Engineer: The target is methylated-DNA--protein-cysteine methyltransferase from a Woeseiaceae bacterium.

Target sequence: MKKNSITHYCYLDSPLGKLMLAGDKDFLKLIEFLDQKKEKKPEKNWIYSASRFKHENDELIRYFEGELKNFSVKCHITGTAFQTKVLNELKTIPYGKTMSYSDVADRIGHPKAYRAVGSANGKNRLPIIFPCHRVISNNGELGGFSGGLSIKRKLLELELKHA

Starting minibinder sequence: DALYAKVASRVRRIITNMRLLINVVAKEEKPSRLLIRRTKRVAKEQQDEFAETMKDFGKLNKKQQKKIRKLDRKFKRLVRKFDRLIEEGEALH

In silico complex, binder last:
């Protein structure tokens, strides 16, 4: 079995709509925001298992209720060293706070690379856990988010409501 | 100019945060006492961060200062809008 392969999945109902969680027996690897028009389906060989993701689901439920601000779920990030550096820096942005893409670029030691930070942010397969929604454009616009701007706004508002 | 870019980016981010905060309160028909207290604290933090950022205002040239003053007026309007929403919410309790 490939180390990066997904074998298990489940769903979680949330204030943002239905989520799909996926990973292997040890690590969460994917969170998808399922929308009405382009619902992503699990691969045919993935095994449905709510019990496998009980810890992840429990933490996400508490997050949506405003009770949990830091995650302890075990995750596996795939990507380049640069992408991993960006995603790890996102975890330093406190709950209810934001940074710009330039701020993140500065903090990872690549101050001119803010467009590449935005690209790495947009390729985040583990939104919420790695809080790419907390990064906004230098011009003050929300900027891109894998789940769309409506979900990004809802995540930011949720965090401000429970800050 | 690097200083202007930094100041402008921070001011714009703070303005965005303030708009989001207004939306959080405005979505509630009757905001709870807890929500009012929390959002007032967050608004204070935004105002403090704005004031800290504006300490660099005098270091900007006249063209840059004119642009930042426009953003300053926008932020002050948002603070007044937030204060009115909070007053309305407090009156329901």
């Amino acid at each position: 079995m490939k180390k990066n392969s997904i074998t298990h999945y489940c769903y979680l109902d949330s204030p943002l709509g239905k989520l799909m969680l996926a990973g292997d027996k040890d690590f969460l690897k994917l969170i998808e925001f399922l929308d009405q028009k382009k619902e992503k389906k699990p691969e045919k060989n993935w095994i449905y298992s709510a019990s496998r993701f009980k810890h992840e689901n429990d933490e996400l439920i508490r997050y949506f209720e405003g009770e949990l601000k830091n995650f302890s779920v075990k995750c596996h990030i795939t990507g380049t060293a640069f992408q991993t550096k960006v995603l790890n820096e996102l975890k330093t942005i406190p709950y209810g706070k934001t940074m710009s893409y330039s701020d993140v670029a500065d903090r990872i030691g690549h101050p001119k690379a803010y467009r590449a930070v935005g690209s790495a942010n947009g390729k985040n397969r583990l939104p919420i856990i790695f809080p790419c929604h907390r990064v906004i454009s230098n011009n003050g616009e929300l900027g891109g988010f894998s789940g769309g701007l409506s979900i990004k706004r809802k995540l930011l508002e949720l965090e401000l409501k429970h800050a | 100019d690097a200083l202007y870019a930094k100041v402008a980016s921070r001011v714009r981010r703070i303005i965005t945060n303030m708009r989001l905060l207004i939306n959080v309160v405005a979505k509630e028909e009757k905001p709870s006492r807890l929500l009012i207290r929390r959002t007032k604290r967050v608004a204070k933090e935004q105002q403090d961060e704005f004031a800290e950022t504006m300490k660099d205002f005098g270091k900007l040239n006249k063209k840059q200062q004119k642009k930042i003053r426009k953003l300053d007026r926008k932020f002050k309007r948002l603070v007044r809008k937030f204060d009115r929403l909070i007053e309305e919410g407090e009156a329901l309790h």

Analyst: All structures and outcomes here are computed, with no affinity measurements behind them.

Engineer: What happens with methionine in place of the binder's Asn17 and aspartate in place of Glu45?

Analyst: Predicted affinity is higher. In helix 1, Met17 trades asparagine's hydrogen bond to target Thr98 for packing against Thr98 and Leu160, which plausibly suits a flexible, nonpolar chain. In helix 2, Asp45 keeps the salt bridge to target Lys97. Binder Arg10 also gains a salt bridge to target Asp103. Neither mutation can take sole credit, and both carry forward into the parent sequence.

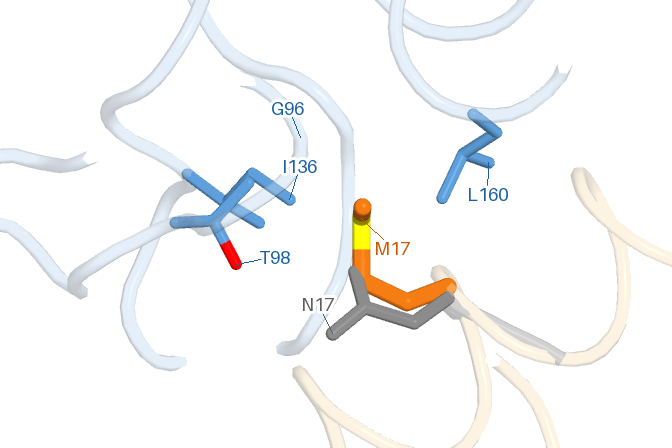
Methionine replaces Asn17 near target Thr98 and Leu160, with the old side chain gray, the new one orange and target residues blue. Here and below, any dashes link polar atoms that lie close in one sampled model; only those that persist from model to model count as bonds in the text.

Engineer: And aspartate in place of Glu28, with phenylalanine in place of Arg41?

Analyst: Predicted affinity is essentially unchanged, so the parent sequence stays. The shorter Asp28, in a binder loop, loses the salt bridge to target Lys161, while Phe41 in helix 2 loses the hydrogen bond to target Ala163's backbone. Both interactions appear dispensable.

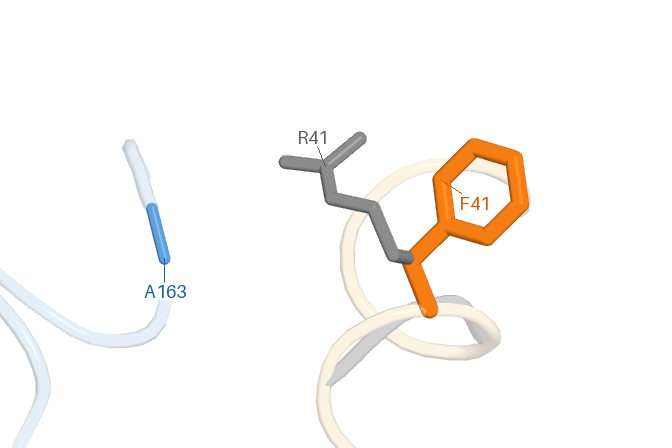
Phenylalanine replaces Arg41 near target Ala163.

Engineer: How about histidine in place of Arg12, isoleucine in place of Leu21 and tryptophan in place of Val24?

Analyst: This mutant is expected to reduce affinity sharply. His12 adds a hydrogen bond to the backbone of target Asn139, and Ile21 still meets target Leu160. Trp24 keeps valine's contact with target Lys161, but both it and binder Leu20 lose target Glu157. The bulky ring may disturb how helix 1 sits, though its effect isn't isolated.

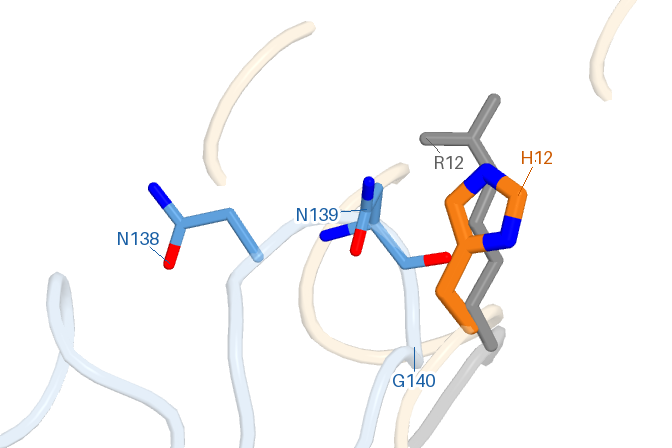
Histidine replaces Arg12 beside target Asn138, Asn139 and Gly140.

Engineer: What about tyrosine in place of Arg13 and glutamine in place of Asn23?

Analyst: Predicted affinity is lower. Tyr13 retains arginine's packing against target Thr98, Met99 and Ile136 and its hydrogen bond to Thr98's backbone. It loses the side-chain hydrogen bond to Thr98 and, being uncharged, the salt bridge to target Asp103, which may explain the decline. Position 23 only grazes target Glu157 either way.

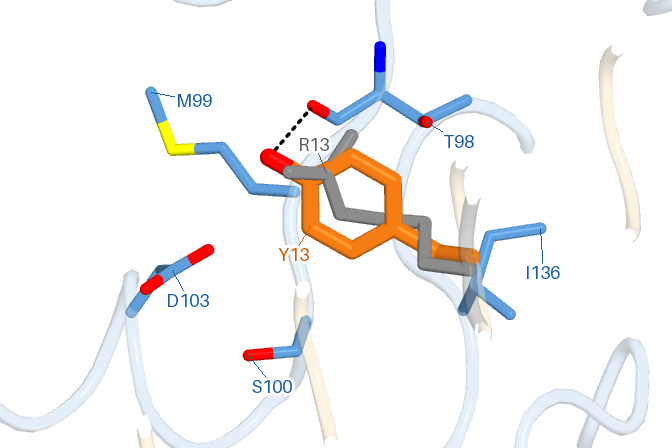
Tyrosine replaces Arg13 among target Thr98, Met99, Asp103 and Ile136.

Engineer: Suppose we put lysine in place of Arg10, serine in place of Arg13 and asparagine in place of Thr16.

Analyst: Predicted affinity is much lower. Neither Lys10 nor Ser13 pairs with target Asp103, and serine seems too short to fill arginine's space against target Thr98 and Ile136. Asn16 keeps the hydrogen bond to target Gly140's backbone and adds another to target Glu141, apparently without compensating.

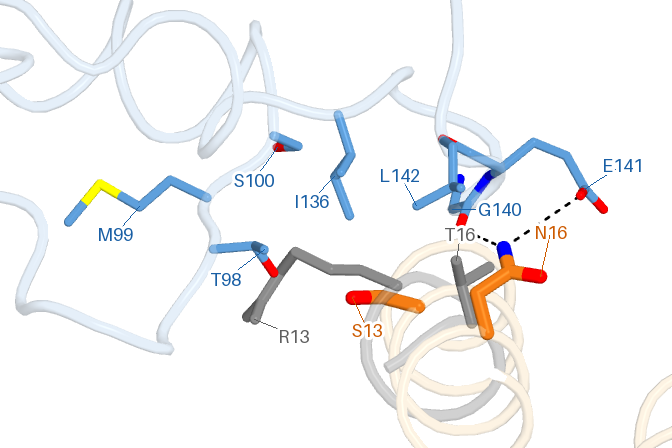
Serine replaces Arg13 and asparagine replaces Thr16 near target Thr98, Ile136, Gly140 and Glu141.

Engineer: What does isoleucine do in place of both Lys27 and Leu35?

Analyst: The pair is expected to reduce affinity. Ile27, in helix 1, has no charge to sustain the salt bridge with target Glu157. Ile35, in helix 2, rests against target Lys161 as leucine does, so the missing charge pair is the likelier cause.

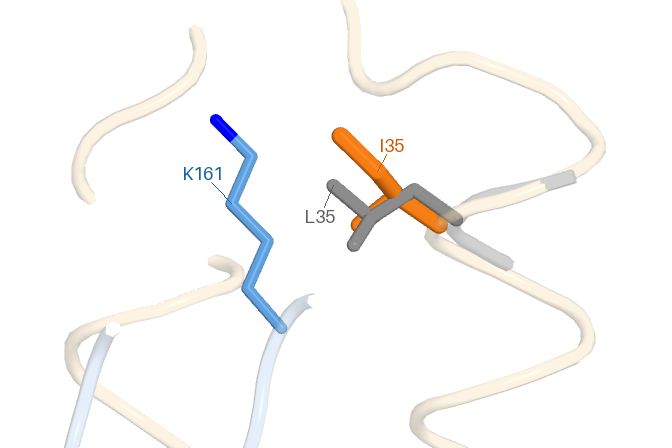
Isoleucine replaces Leu35 beside target Lys161.

Engineer: And isoleucine in place of Leu21, asparagine in place of Arg41 and lysine in place of Gln46?

Analyst: These are expected to reduce affinity substantially. Gln46 in helix 2 only brushes target Leu160, whereas Lys46 brings a positive charge close to target Lys97 and may repel it. Asn41 loses target Ala163, and binder Arg10 loses target Asp103. Ile21 keeps its contact with Leu160, but its branched shape could also cost something.

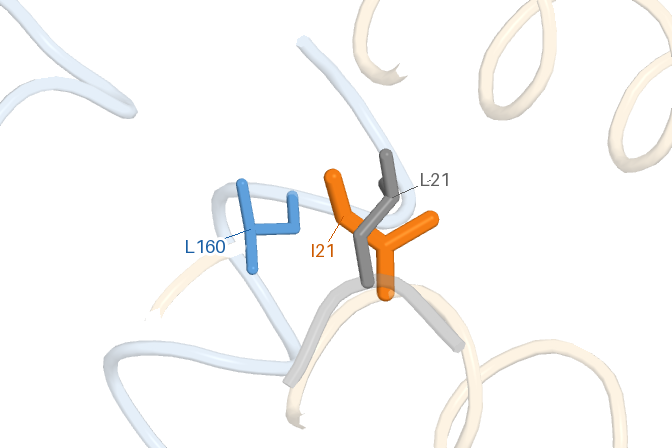
Isoleucine replaces Leu21 next to target Leu160.

Engineer: How does a mutant fare with isoleucine in place of Glu28, phenylalanine in place of Leu35 and methionine in place of Arg41?

Analyst: It is expected to leave affinity about the same, and the parent sequence stands. Ile28 gives up the salt bridge to target Lys161, and Met41 the hydrogen bond to target Ala163, again suggesting that these matter little. Phe35 takes over leucine's packing against Lys161, whose side chain offers a nonpolar stretch.

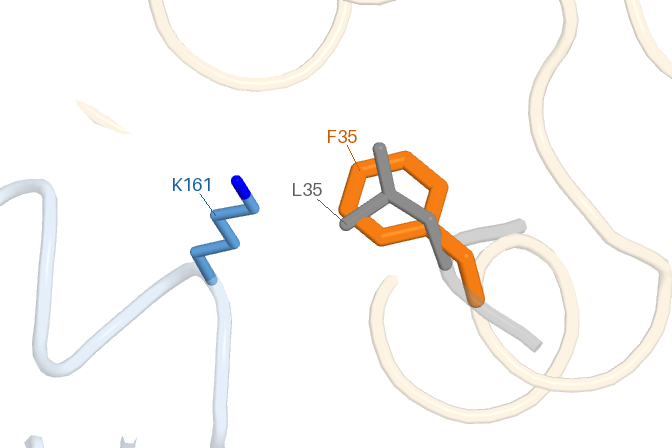
Phenylalanine replaces Leu35 beside target Lys161.

Engineer: What about tyrosine in place of Arg10, lysine in place of Arg12 and valine in place of Arg41?

Analyst: Here predicted affinity is lower. Tyr10 loses the salt bridge to target Asp103, and the one from binder Asp45 to target Lys97 also disappears. Lys12 still lies against target Asn139, while Val41 drops the seemingly dispensable bond to target Ala163. The lost charge pairs are plausible causes.

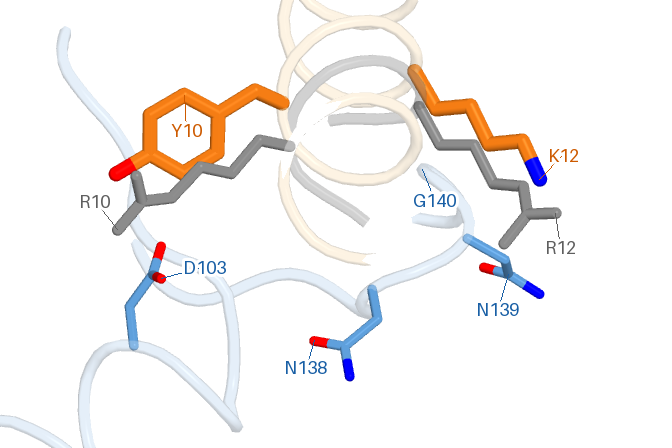
Tyrosine replaces Arg10 and lysine replaces Arg12 near target Asp103 and Asn139.

Engineer: Take serine in place of Thr16, alanine in place of Leu20 and aspartate in place of Leu21.

Analyst: Predicted affinity is far lower, and no reliable bound structure emerges. In the parent sequence, Thr16 hydrogen-bonds to target Gly140, Leu20 nestles against target Arg153, Leu156 and Glu157, and Leu21 covers target Leu160. Shrinking one leucine and putting a charge where the other sits probably spoils this hydrophobic patch.

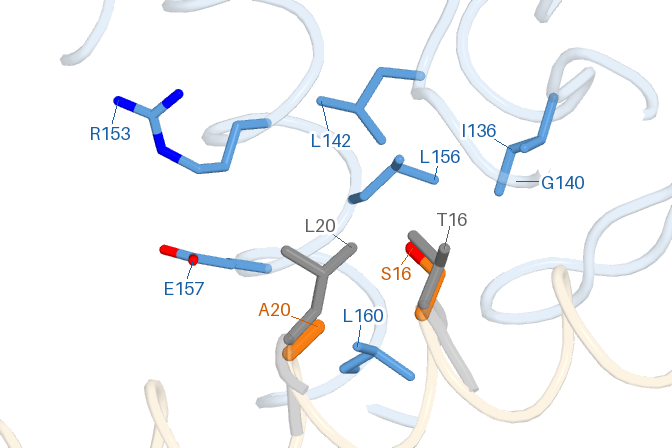
Alanine replaces Leu20 and serine replaces Thr16 near target Gly140, Leu156 and Glu157, with the mutant overlaid on the parent sequence's pose.

Engineer: And phenylalanine in place of both Arg13 and Leu20?

Analyst: That is expected to reduce affinity greatly, and the binder's placement becomes uncertain. Phenylalanine cannot reproduce Arg13's polar bonds to target Thr98 and Asp103, and its rigid ring may fit poorly where Leu20 meets the target helix around Leu156. Either could be responsible.

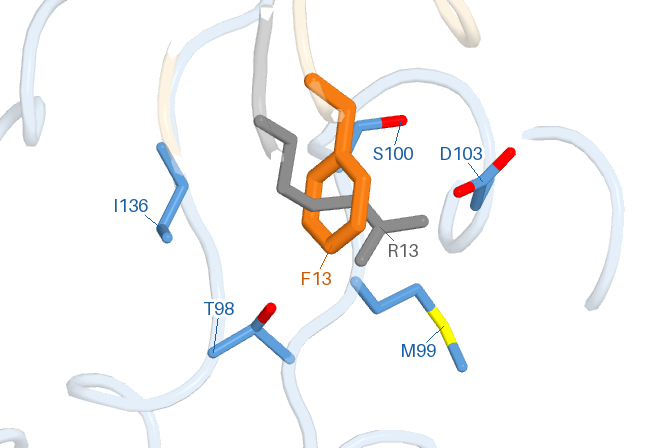
Phenylalanine replaces Arg13 near target Thr98, Met99, Asp103 and Ile136.

Engineer: What if we have aspartate in place of Ser9, glutamate in place of Arg10 and phenylalanine in place of Leu20?

Analyst: Again predicted affinity is far lower, with no dependable model of the complex. Ser9 normally touches target Asn138, and Arg10 pairs with target Asp103. Making both acidic could turn attraction to Asp103 into repulsion, and Phe20 remains a suspect too.

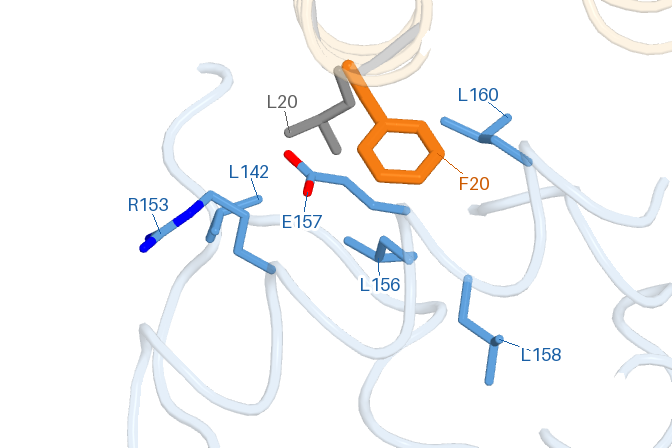
Phenylalanine replaces Leu20 near target Arg153, Leu156 and Glu157, with the mutant overlaid on the parent sequence's pose.

Engineer: How about serine in place of Arg12, threonine in place of Met17 and alanine in place of Asp45?

Analyst: The combination is expected to reduce affinity. Ser12 still touches target Asn139, but the shorter Thr17 keeps only target Leu160, losing Thr98. Ala45 cannot pair with target Lys97, and binder Arg10 loses target Asp103. The cost may be spread across these losses.

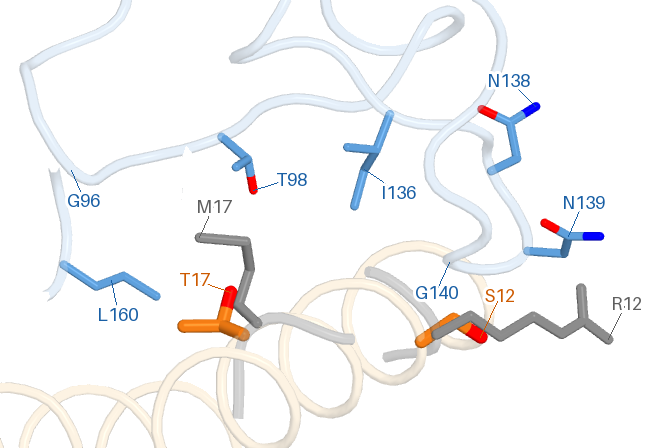
Threonine replaces Met17 and serine replaces Arg12 near target Thr98, Asn139 and Leu160.

Engineer: What comes of arginine in place of Lys27, tyrosine in place of Arg38 and isoleucine in place of Asp45?

Analyst: Predicted affinity is much lower, and the binder has no convincing docked position. In the parent sequence, these residues meet target Glu157, His162 and Lys97, respectively. Arg27 preserves the charge, Tyr38 puts a ring in helix 2, and Ile45 removes Lys97's acidic partner. Those contacts alone don't explain so large a drop.

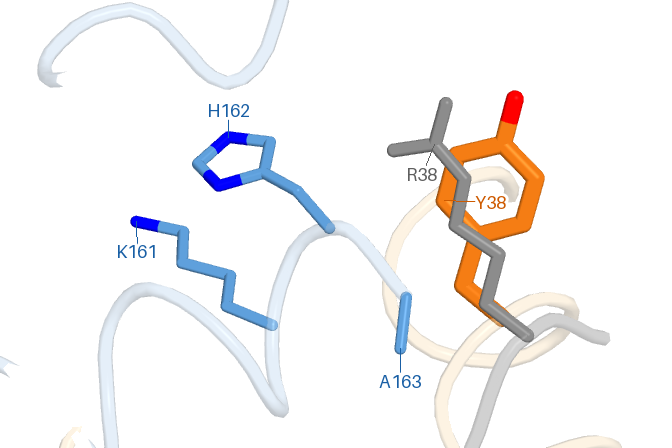
Tyrosine replaces Arg38 near target Lys161, His162 and Ala163.

Engineer: And tyrosine in place of Arg12, lysine in place of Arg13 and leucine in place of Arg41?

Analyst: This mutant is expected to reduce affinity markedly. Tyr12 stays against target Asn139, and Leu41 loses target Ala163. Lys13 keeps the packing and the bond to target Thr98's backbone, but misses Thr98's side-chain hydrogen bond and the salt bridge to target Asp103. Positive charge alone seems insufficient, perhaps because arginine's forked tip can serve several partners.

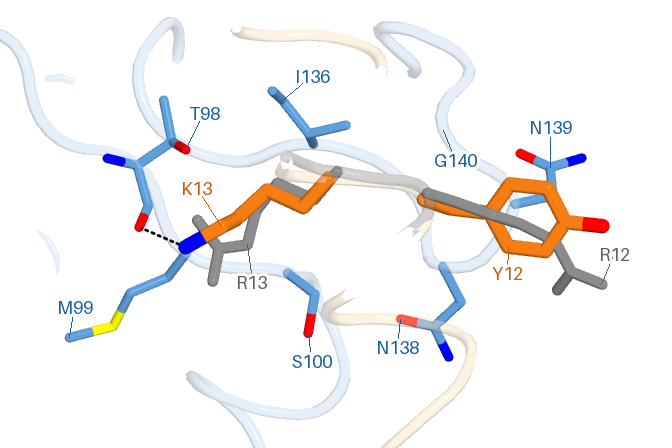
Lysine replaces Arg13 and tyrosine replaces Arg12 near target Thr98, Ile136 and Asn139.

Engineer: What about leucine in place of Met17, methionine in place of Leu20 and arginine in place of Leu35?

Analyst: Predicted affinity is far lower. Leu17 holds target Thr98 but no longer reaches Leu160. Met20 keeps target Leu156 while trading Arg153 and Glu157 for Leu142 and Leu160. Arg35 hydrogen-bonds to target Lys161's backbone, yet brings like charges together. Repulsion and altered packing could both contribute.

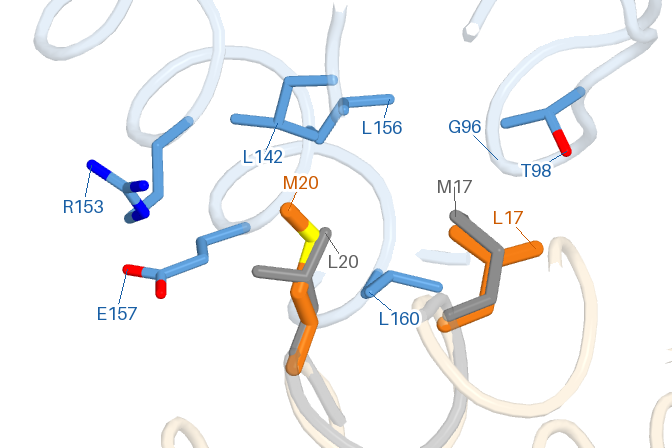
Methionine replaces Leu20 and leucine replaces Met17 near target Thr98, Leu142, Leu156 and Leu160.

Engineer: And glutamate in place of Ala5, lysine in place of Arg12 and methionine in place of Gln46?

Analyst: Together they are expected to enhance affinity, and all three carry forward. Position 5 in helix 1 has no lasting target contact before or after, Lys12 meets target Asn139 as arginine does, and Met46, like glutamine, only skims target Leu160. The contacts don't explain the gain. Lys12 also appears in a mutant with lower predicted affinity, so it is no guarantee.

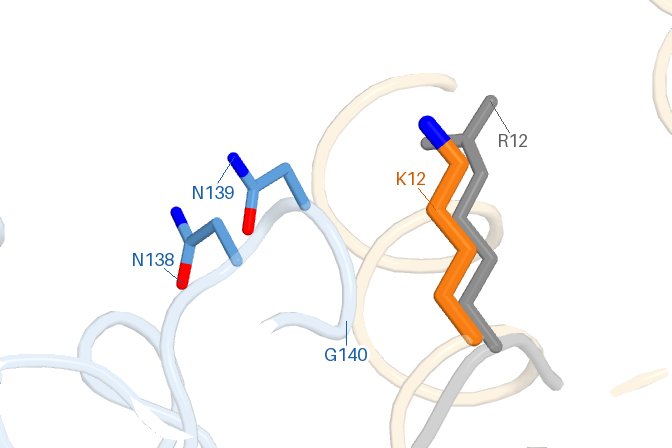
Lysine replaces Arg12 beside target Asn138, Asn139 and Gly140.

Engineer: Which design is best overall?

Analyst: That last mutant, which carries Glu5, Lys12, Met17, Asp45 and Met46. Its interface is confidently modelled, and its predicted affinity is far higher than the starting design's.

Final sequence: DALYEKVASRVKRIITMMRLLINVVAKEEKPSRLLIRRTKRVAKDMQDEFAETMKDFGKLNKKQQKKIRKLDRKFKRLVRKFDRLIEEGEALH

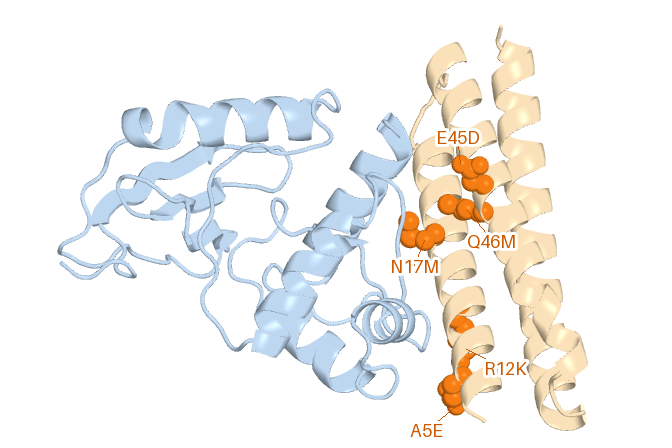
The final complex shows the target in pale blue, the binder in pale orange and side chains differing from the start as orange spheres.

Engineer: So what does this target want from a binder?

Analyst: Every mutant combines mutations, so the preferences are inferred. The predictions favor an interface carried mainly by helix 1. Arginines at binder positions 10 and 13 pair with target Asp103, and Arg13 also grips Thr98, Met99 and Ile136. Thr16 bonds to target Gly140, while methionine at 17 spans target Thr98 and Leu160. Leucines at 20 and 21 and a compact valine at 24 cover the target helix from Arg153 to Lys161.

Around that core, the predictions favor lysine at 27 for target Glu157, an acid at 45 for target Lys97, and leucine or phenylalanine at 35. Positions 28 and 41 appear tolerant. They argue against replacing Arg13, even with lysine, reshaping Leu20, enlarging Val24, putting acids at 10 or 21, or placing positive charges at 35 or 46 near the target's lysines.